# Shaping a minibinder against a streptococcal ferrichrome-binding protein

A surface that mixes exposed hydrocarbon with charged side chains poses a chemical problem: a binder has to cover the greasy parts without stranding charges away from water or a partner. The site studied here, on the substrate-binding protein of a Streptococcus ferrichrome ABC transporter, presented that mixture to a helical minibinder of 66 residues.

Target sequence: MTSGHNAESNNTSQTFKEKTIVHDFGTTKLKKVPKRIVILDNLYGEILNPLDITPVGATTGQADSQEFSTLFKKQYKDAKVVSVGWQGSPDLDKIAELKPDLILMTGEQEDLYEELSEIAPTVGYQINTDENWDYHETSLKVAEIFDKRDEMKKDLDRVDAREAVFAENVKASLAIKNSCICA

Starting binder sequence: MKNFSPFTKKLIKVLKDNGVSEEDIEEIEKQVEKFIDENEFDNLDEDYEEIQSFIFDVFVELQKKN

Structure prediction before any mutation:
Amino acid sequence: MTSGHNAESNNTSQTFKEKTIVHDFGTTKLKKVPKRIVILDNLYGEILNPLDITPVGATTGQADSQEFSTLFKKQYKDAKVVSVGWQGSPDLDKIAELKPDLILMTGEQEDLYEELSEIAPTVGYQINTDENWDYHETSLKVAEIFDKRDEMKKDLDRVDAREAVFAENVKASLAIKNSCICA
Amino acid sequence: MKNFSPFTKKLIKVLKDNGVSEEDIEEIEKQVEKFIDENEFDNLDEDYEEIQSFIFDVFVELQKKN
């Protein structure tokens, strides 16, 4: 990552590059790389983790639970991530109290997009739209927000390689069991 | 009906695409859900390897019974 410092001789203040993000719920402008992220779905936790980014707030997956998902419960407790309510009904007051500079949402919060946008820049993607929905494109789009697309690609390639080994092992196991070719 | 991560869903889909029965898929999903709920995970990458290995082990065990 290169420094964002400009060598412009007539400008002594640090200039942040504005990004325009076209996403599934609208178009959002970001004035800087976000550092105080609220996530409204566990998918974003899975995307941000290999990028070494920890949110300041996250939703829980259950309507009446204050606990984060099992995959993040210890990590988020240790990092003091604040619960902002259930992903189906996020607590907007808690979100605003955290003073985020980015909110990441899904279609589950579509009706809240305008209210969330009044709190902070909000970006969102439709996920799990059908059985064939795939996380690769969304992962890369989110990683681009943080200028970490290359890191995300490397992580996705590693994950894909593990899946390929699993698939080969499944096929091999079935071939052994189902072998009926006898001389 | 399962709220698995997309990674876990892809592993289940590999099993489905290779002809694993719906009955065995349901049993695998049930056991994986229980495994995830009963464990404390603290390193997401290693946690996914454990989940993947567990899925494979259950799959192998169910194939022995057919």

All structures and effects on binding described here were computed, and none was measured. Each design was made from the template, meaning the best design up to that point, and mutated positions always refer to the binder.

## Design 1

The first mutation was F to W at position 59, in helix 3, where phenylalanine rested against target V170, S173 and L174. The calculation disfavored it. Tryptophan retained only the contact with L174, suggesting that its larger ring fitted this patch poorly. The starting sequence remained the template.

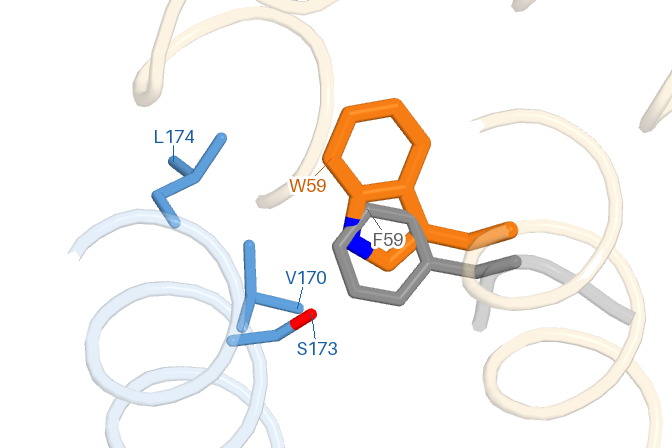
F to W at position 59, with the old side chain in gray, the new one in orange, and target V170, S173 and L174 in blue. In every panel, a dashed line is a polar contact in that particular model; the text counts only contacts that most of the models share.

## Design 2

Binder Q52, in helix 3, lay against target R162 and F166 and hydrogen-bonded to the R162 backbone. Mutating Q to N at position 52 left predicted binding about the same, and the template stood. The shorter amide only grazed those residues, while binder S5 gained a hydrogen bond to target E46, which may have offset the loss.

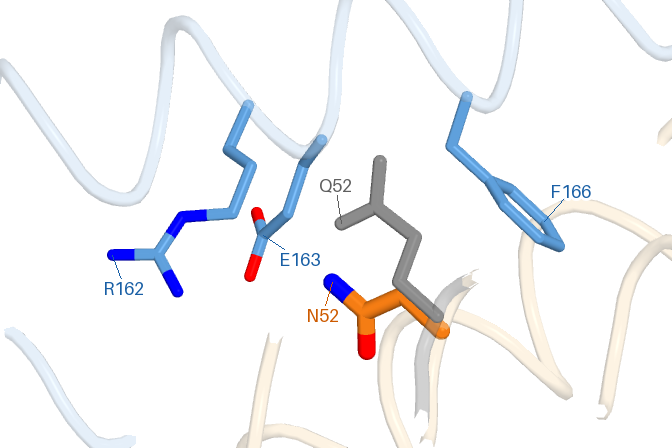
Q to N at position 52, beside target R162, E163 and F166.

## Design 3

The mutation D to S at position 47 replaced a helix 3 aspartate that scarcely reached target L71. By the model, this design was more likely to bind, and it became the template.

Serine made just as little contact. Elsewhere, binder Y48 gained contact with target V159, binder L44 and Y48 left target L71, and binder P6 left target W133. Removing a charge from an acidic stretch of the binder may have let the helix settle differently, but the contacts offered no clear explanation.

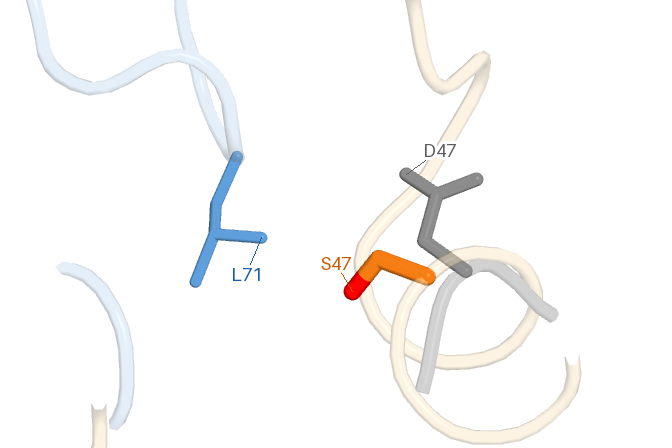
D to S at position 47, near target L71.

## Design 4

Near the end of helix 3, binder Q63 made a backbone hydrogen bond with target K177. The calculation was indifferent to Q to L at position 63, so the template was kept. Leucine preserved the bond and added packing against target S173, L174 and K177. Losses elsewhere, including a salt bridge from binder E49 to target R162, may have cancelled that gain.

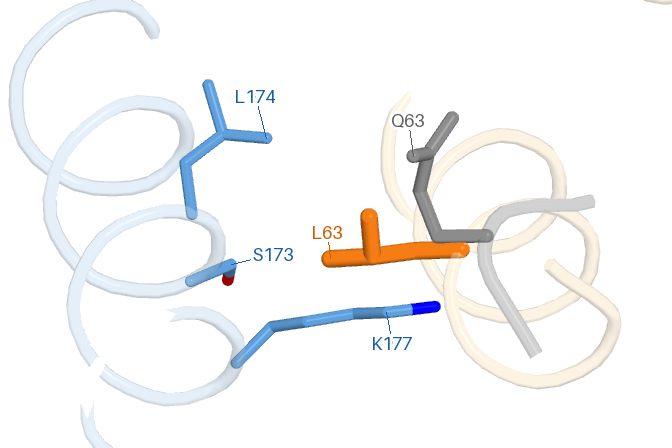
Q to L at position 63, alongside target S173, L174 and K177.

## Design 5

Four mutations came together: V to I at position 14, E to Q at position 49, Q to E at position 52 and F to P at position 56. In helix 1, the valine touched target E163, F166 and A167. In helix 3, the glutamate paired with target R162, the glutamine touched F166, and the phenylalanine covered F166, N169 and V170.

The set was predicted to destabilize the complex greatly and was discarded. Isoleucine kept the valine's contacts, and the R162 salt bridge moved from position 49 to 52, but proline reached only F166. Proline was the likeliest culprit, since it removed an aromatic ring and tends to break helices, although its effect was not isolated.

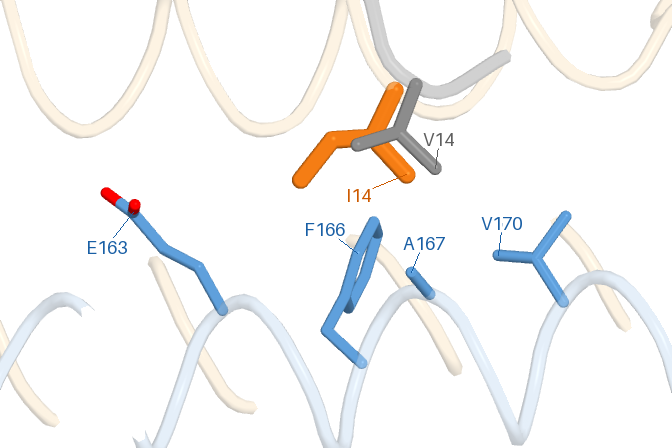
V to I at position 14, with target E163, F166, A167 and V170.

## Design 6

This design combined P to H at position 6, K to R at position 10, Q to E at position 52 and I to L at position 55. The proline and lysine, in helix 1, both touched target Y135, and the lysine also paired with target E163. The glutamine and isoleucine lay against target F166.

The calculation favored the combination, and all four mutations entered the template. Histidine kept Y135 and added a backbone hydrogen bond with target E46. Arginine bridged target D160 and E163, glutamate paired with target R162, and positions 52 and 55 both stayed on F166. Better charge pairing may have outweighed the hydrogen bonds lost from binder K9 to target N128 and from binder Y48 to target E46, but no single mutation could be credited.

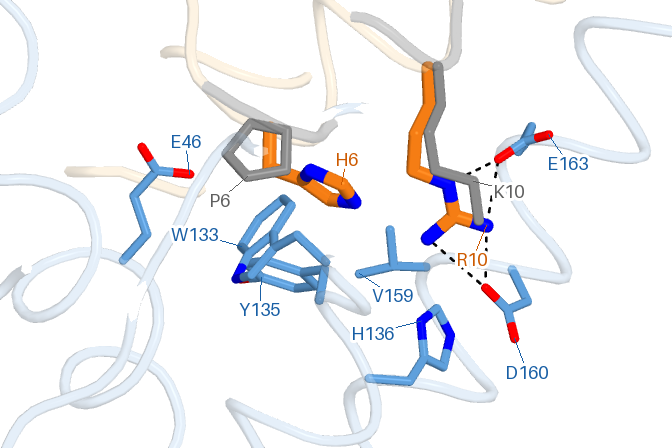
K to R at position 10 and P to H at position 6, among target E46, Y135, D160 and E163.

## Design 7

The mutation D to E at position 42 lengthened a loop residue that leaned on target K74. The design was about as likely to bind, by the model, and was not adopted. Glutamate kept the same charge and the same contact, so the extra reach apparently added nothing.

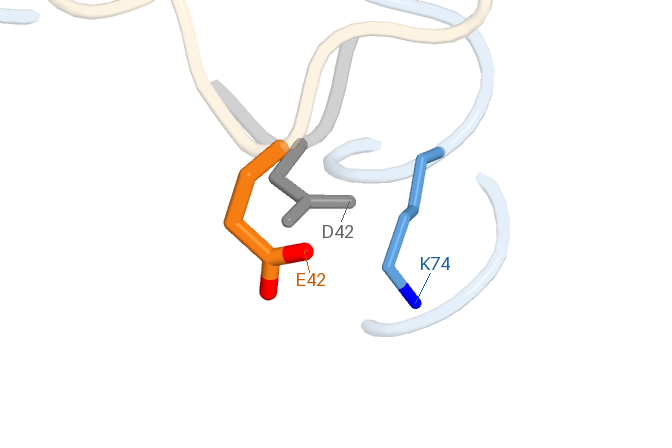
D to E at position 42, next to target K74.

## Design 8

Binder K9, in helix 1, now only brushed target N128. Mutating K to P at position 9 was predicted to destabilize the complex, so lysine stayed. Proline skimmed target T129 and E131, and binder E40 and D42 lost contact with target K74. Because proline lacks the backbone hydrogen used in helical hydrogen bonds, it may have distorted helix 1 and shifted the binder's seating.

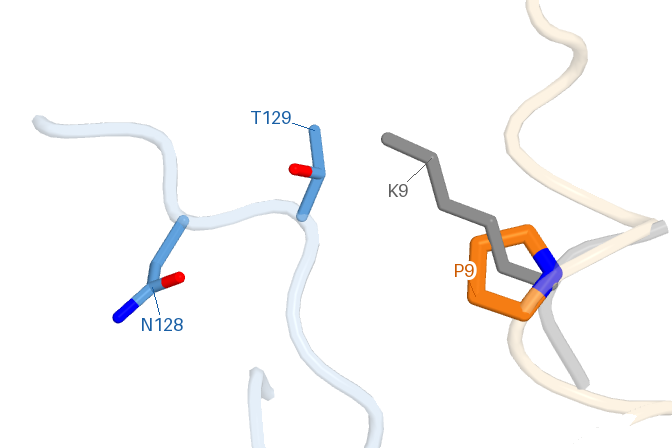
K to P at position 9, near target N128 and T129.

## Design 9

The mutation F to S at position 59 replaced the ring lying across target V170, S173 and L174. The model rated this design less likely to bind, and the template was unchanged. Serine made no lasting contact with the target. Together with the tryptophan result, this suggested that the patch suited a hydrophobic group of about phenylalanine's size and shape.

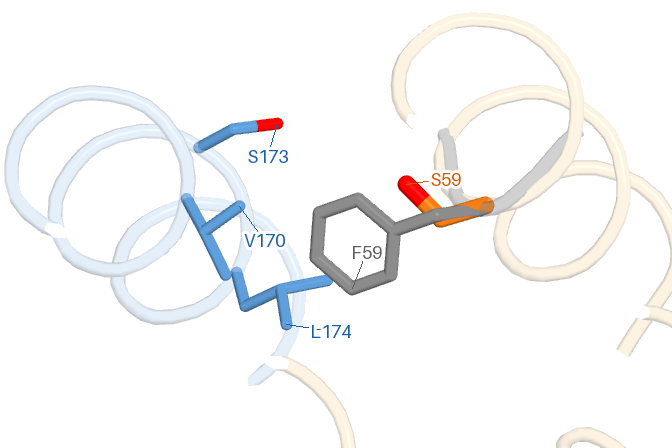
F to S at position 59, with target V170, S173 and L174.

## Design 10

The mutations were R to K at position 10, D to K at position 37, N to A at position 39 and Q to L at position 63. The arginine bridged target D160 and E163, the helix 2 aspartate and loop asparagine grazed target T70, and the glutamine contacted target L174 and K177.

The calculation neither favored nor disfavored the set, and the template stood. Lysine at position 10 kept both salt bridges, positions 37 and 39 remained peripheral, and leucine added target S173. Either positive side chain therefore seemed able to serve the acidic pair.

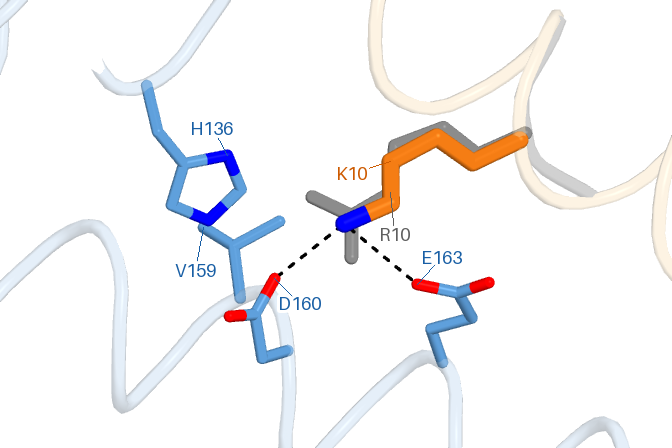
R to K at position 10, beside target H136, V159, D160 and E163.

## Design 11

This design carried L to M at position 11, L to K at position 15, N to L at position 39 and E to L at position 40. Both helix 1 leucines rested on target F166, with the second also reaching V170. In the loop, the asparagine brushed target T70 and the glutamate lay against target K74.

By the model, the design was far less likely to bind, and it was dropped. The binder could not be placed reliably on the target, leaving no new contacts to interpret. Putting a charged lysine against a hydrophobic patch was a plausible cause, because burying a charge strips away its water, but the other mutations may have contributed.

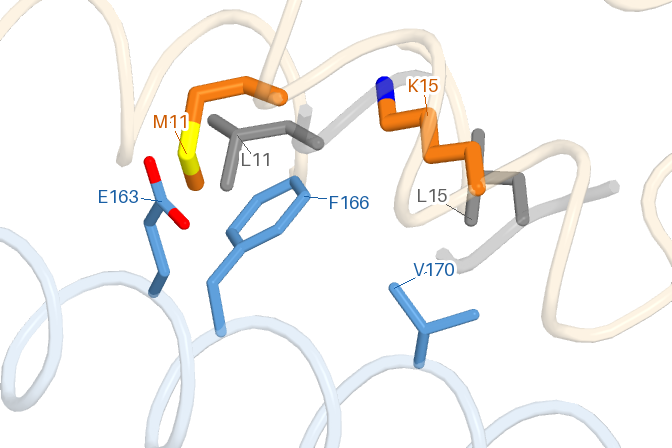
L to K at position 15 and L to M at position 11, with target E163, F166 and V170.

## Design 12

Binder V60, in helix 3, made only glancing contact with target S173. Mutating V to S at position 60 had little effect on predicted stability and was not carried forward. Serine was equally marginal, which probably explained why it was tolerated here but not at the neighboring, well-packed position 59.

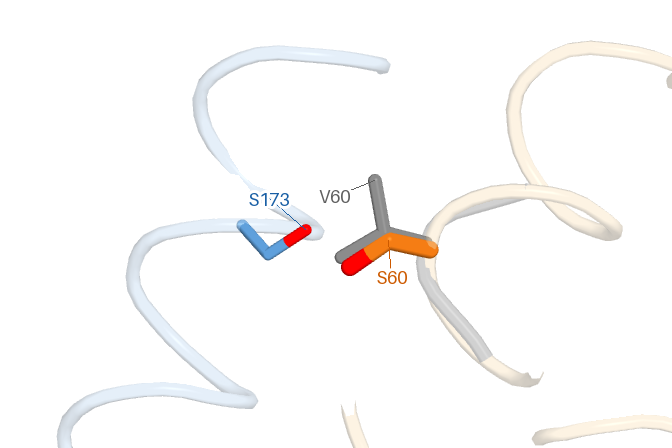
V to S at position 60, near target S173.

## Design 13

Here the mutations were H to E at position 6, K to F at position 9, Q to L at position 63 and N to Q at position 66. The histidine contacted target E46 and Y135, and the glutamine target L174 and K177. The lysine and terminal asparagine just reached target N128 and K177, respectively.

Predicted binding was essentially level, and the template was retained. Glutamate reproduced the histidine's contacts, perhaps because a backbone hydrogen bond needs no particular side chain. Leucine added packing, and position 66 stayed peripheral. Phenylalanine found no consistent partner, supporting the idea that proline's cost at position 9 had come from the backbone.

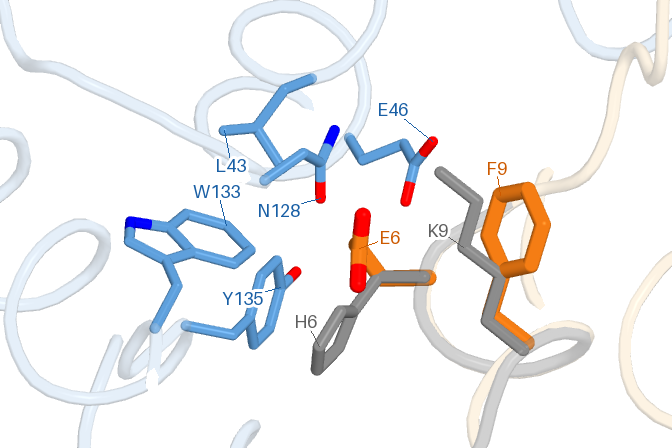
H to E at position 6 and K to F at position 9, among target L43, E46, N128, W133 and Y135.

## Design 14

The mutation Q to L at position 63 now appeared alone on the current template, where glutamine touched target L174 and made a backbone hydrogen bond with K177. The calculation showed no real preference, so glutamine remained. Leucine kept both contacts and added target S173, suggesting that extra packing at this edge was worth little.

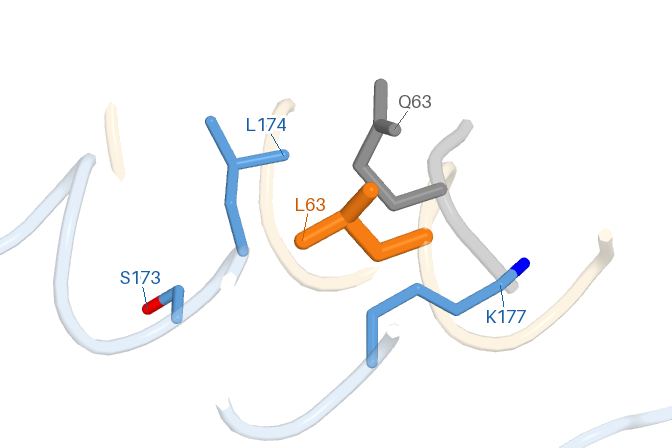
Q to L at position 63, beside target S173, L174 and K177.

## Design 15

This design joined N to Q at position 18, N to I at position 39, F to L at position 41 and F to D at position 56. Binder N18, in helix 1, touched target V170 and K171. In the loop, binder N39 grazed target T70, and binder F41 covered target T70 and L71. Binder F56 spanned target F166, N169 and V170.

The calculation strongly disfavored the set, and it was rejected. Glutamine gained hydrogen bonds to the backbone of target A167 and K171, but leucine lost T70, isoleucine remained marginal, and aspartate hardly reached F166. Binder E52 also slipped off F166. Trading an aromatic ring for a charge over hydrophobic surface probably dominated, though it was not tested alone.

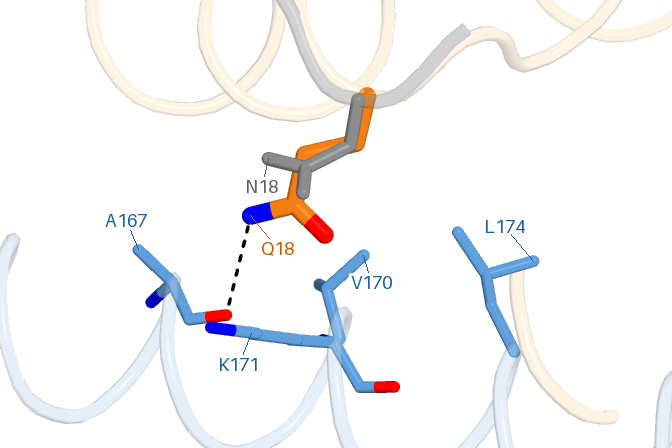
N to Q at position 18, with target A167, V170, K171 and L174.

## Design 16

The mutations were R to T at position 10, N to D at position 43, L to I at position 44 and E to F at position 52. The arginine bridged target D160 and E163, and the loop asparagine brushed target Q75. In helix 3, the leucine touched target E46, N49 and F72, while the glutamate paired with target R162 and lay on F166.

The design was about as likely to bind as the template, by the model, and did not replace it. The salt bridges from positions 10 and 52 vanished. However, phenylalanine settled against target R162, V165 and F166, positions 43 and 44 engaged Q75, and binder E49 paired with R162. These gains may have compensated.

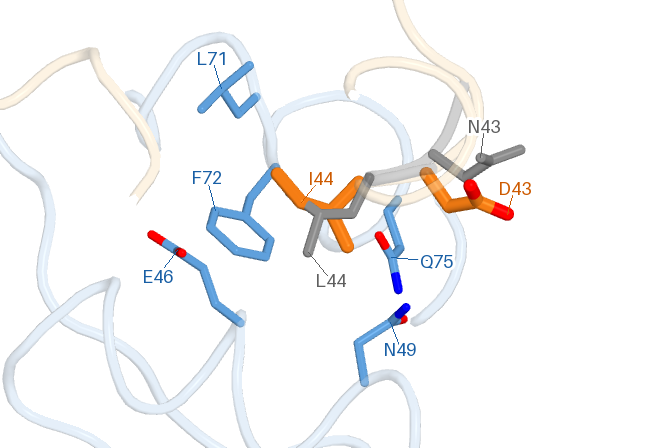
L to I at position 44 and N to D at position 43, among target E46, N49, L71, F72 and Q75.

## What this target wanted from a binder

The best design overall was design 6, which the calculation favored over the start and placed confidently on the target. It carried S47 from design 3, together with H6, R10, E52 and L55.

Final binder sequence: MKNFSHFTKRLIKVLKDNGVSEEDIEEIEKQVEKFIDENEFDNLDESYEEIESFLFDVFVELQKKN

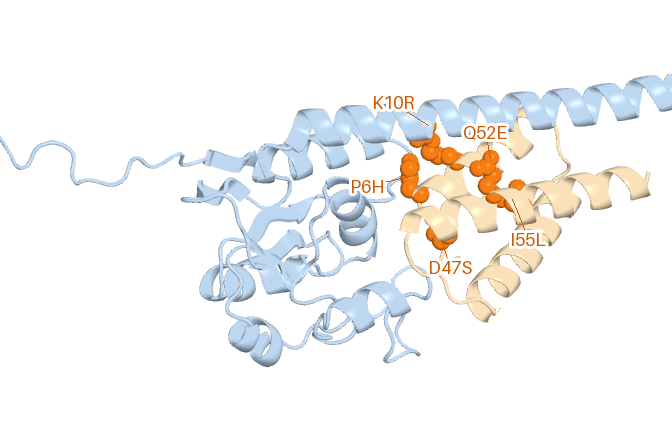
The final complex, with the target in pale blue, the binder in pale orange, and side chains that differ from the start as orange spheres.

The predictions favored hydrophobic cover for target F166, V170 and L174, supplied by binder L11, V14 and L15 in helix 1 and L55, F56 and F59 in helix 3. The evidence was cleanest at position 59, where phenylalanine was preferred to both tryptophan and serine. Support for leucine at 15 and phenylalanine at 56 came only from combined mutations.

Around that core, the favored design set a positive side chain at position 10 against target D160 and E163, and acidic ones at 45 and 52 against target R158 and R162, although the bridges from 10 and 52 appeared replaceable. Binder F41 and L44 covered a second patch around target T70, L71 and F72. Serine was preferred to aspartate at 47, while the mutations tried at 42, 60 and 63 made little difference.

The predictions argued against prolines at helical positions 9 and 56, against charges facing the hydrophobic core at 15 and 56, and against assuming that an extra contact at the rim would strengthen binding.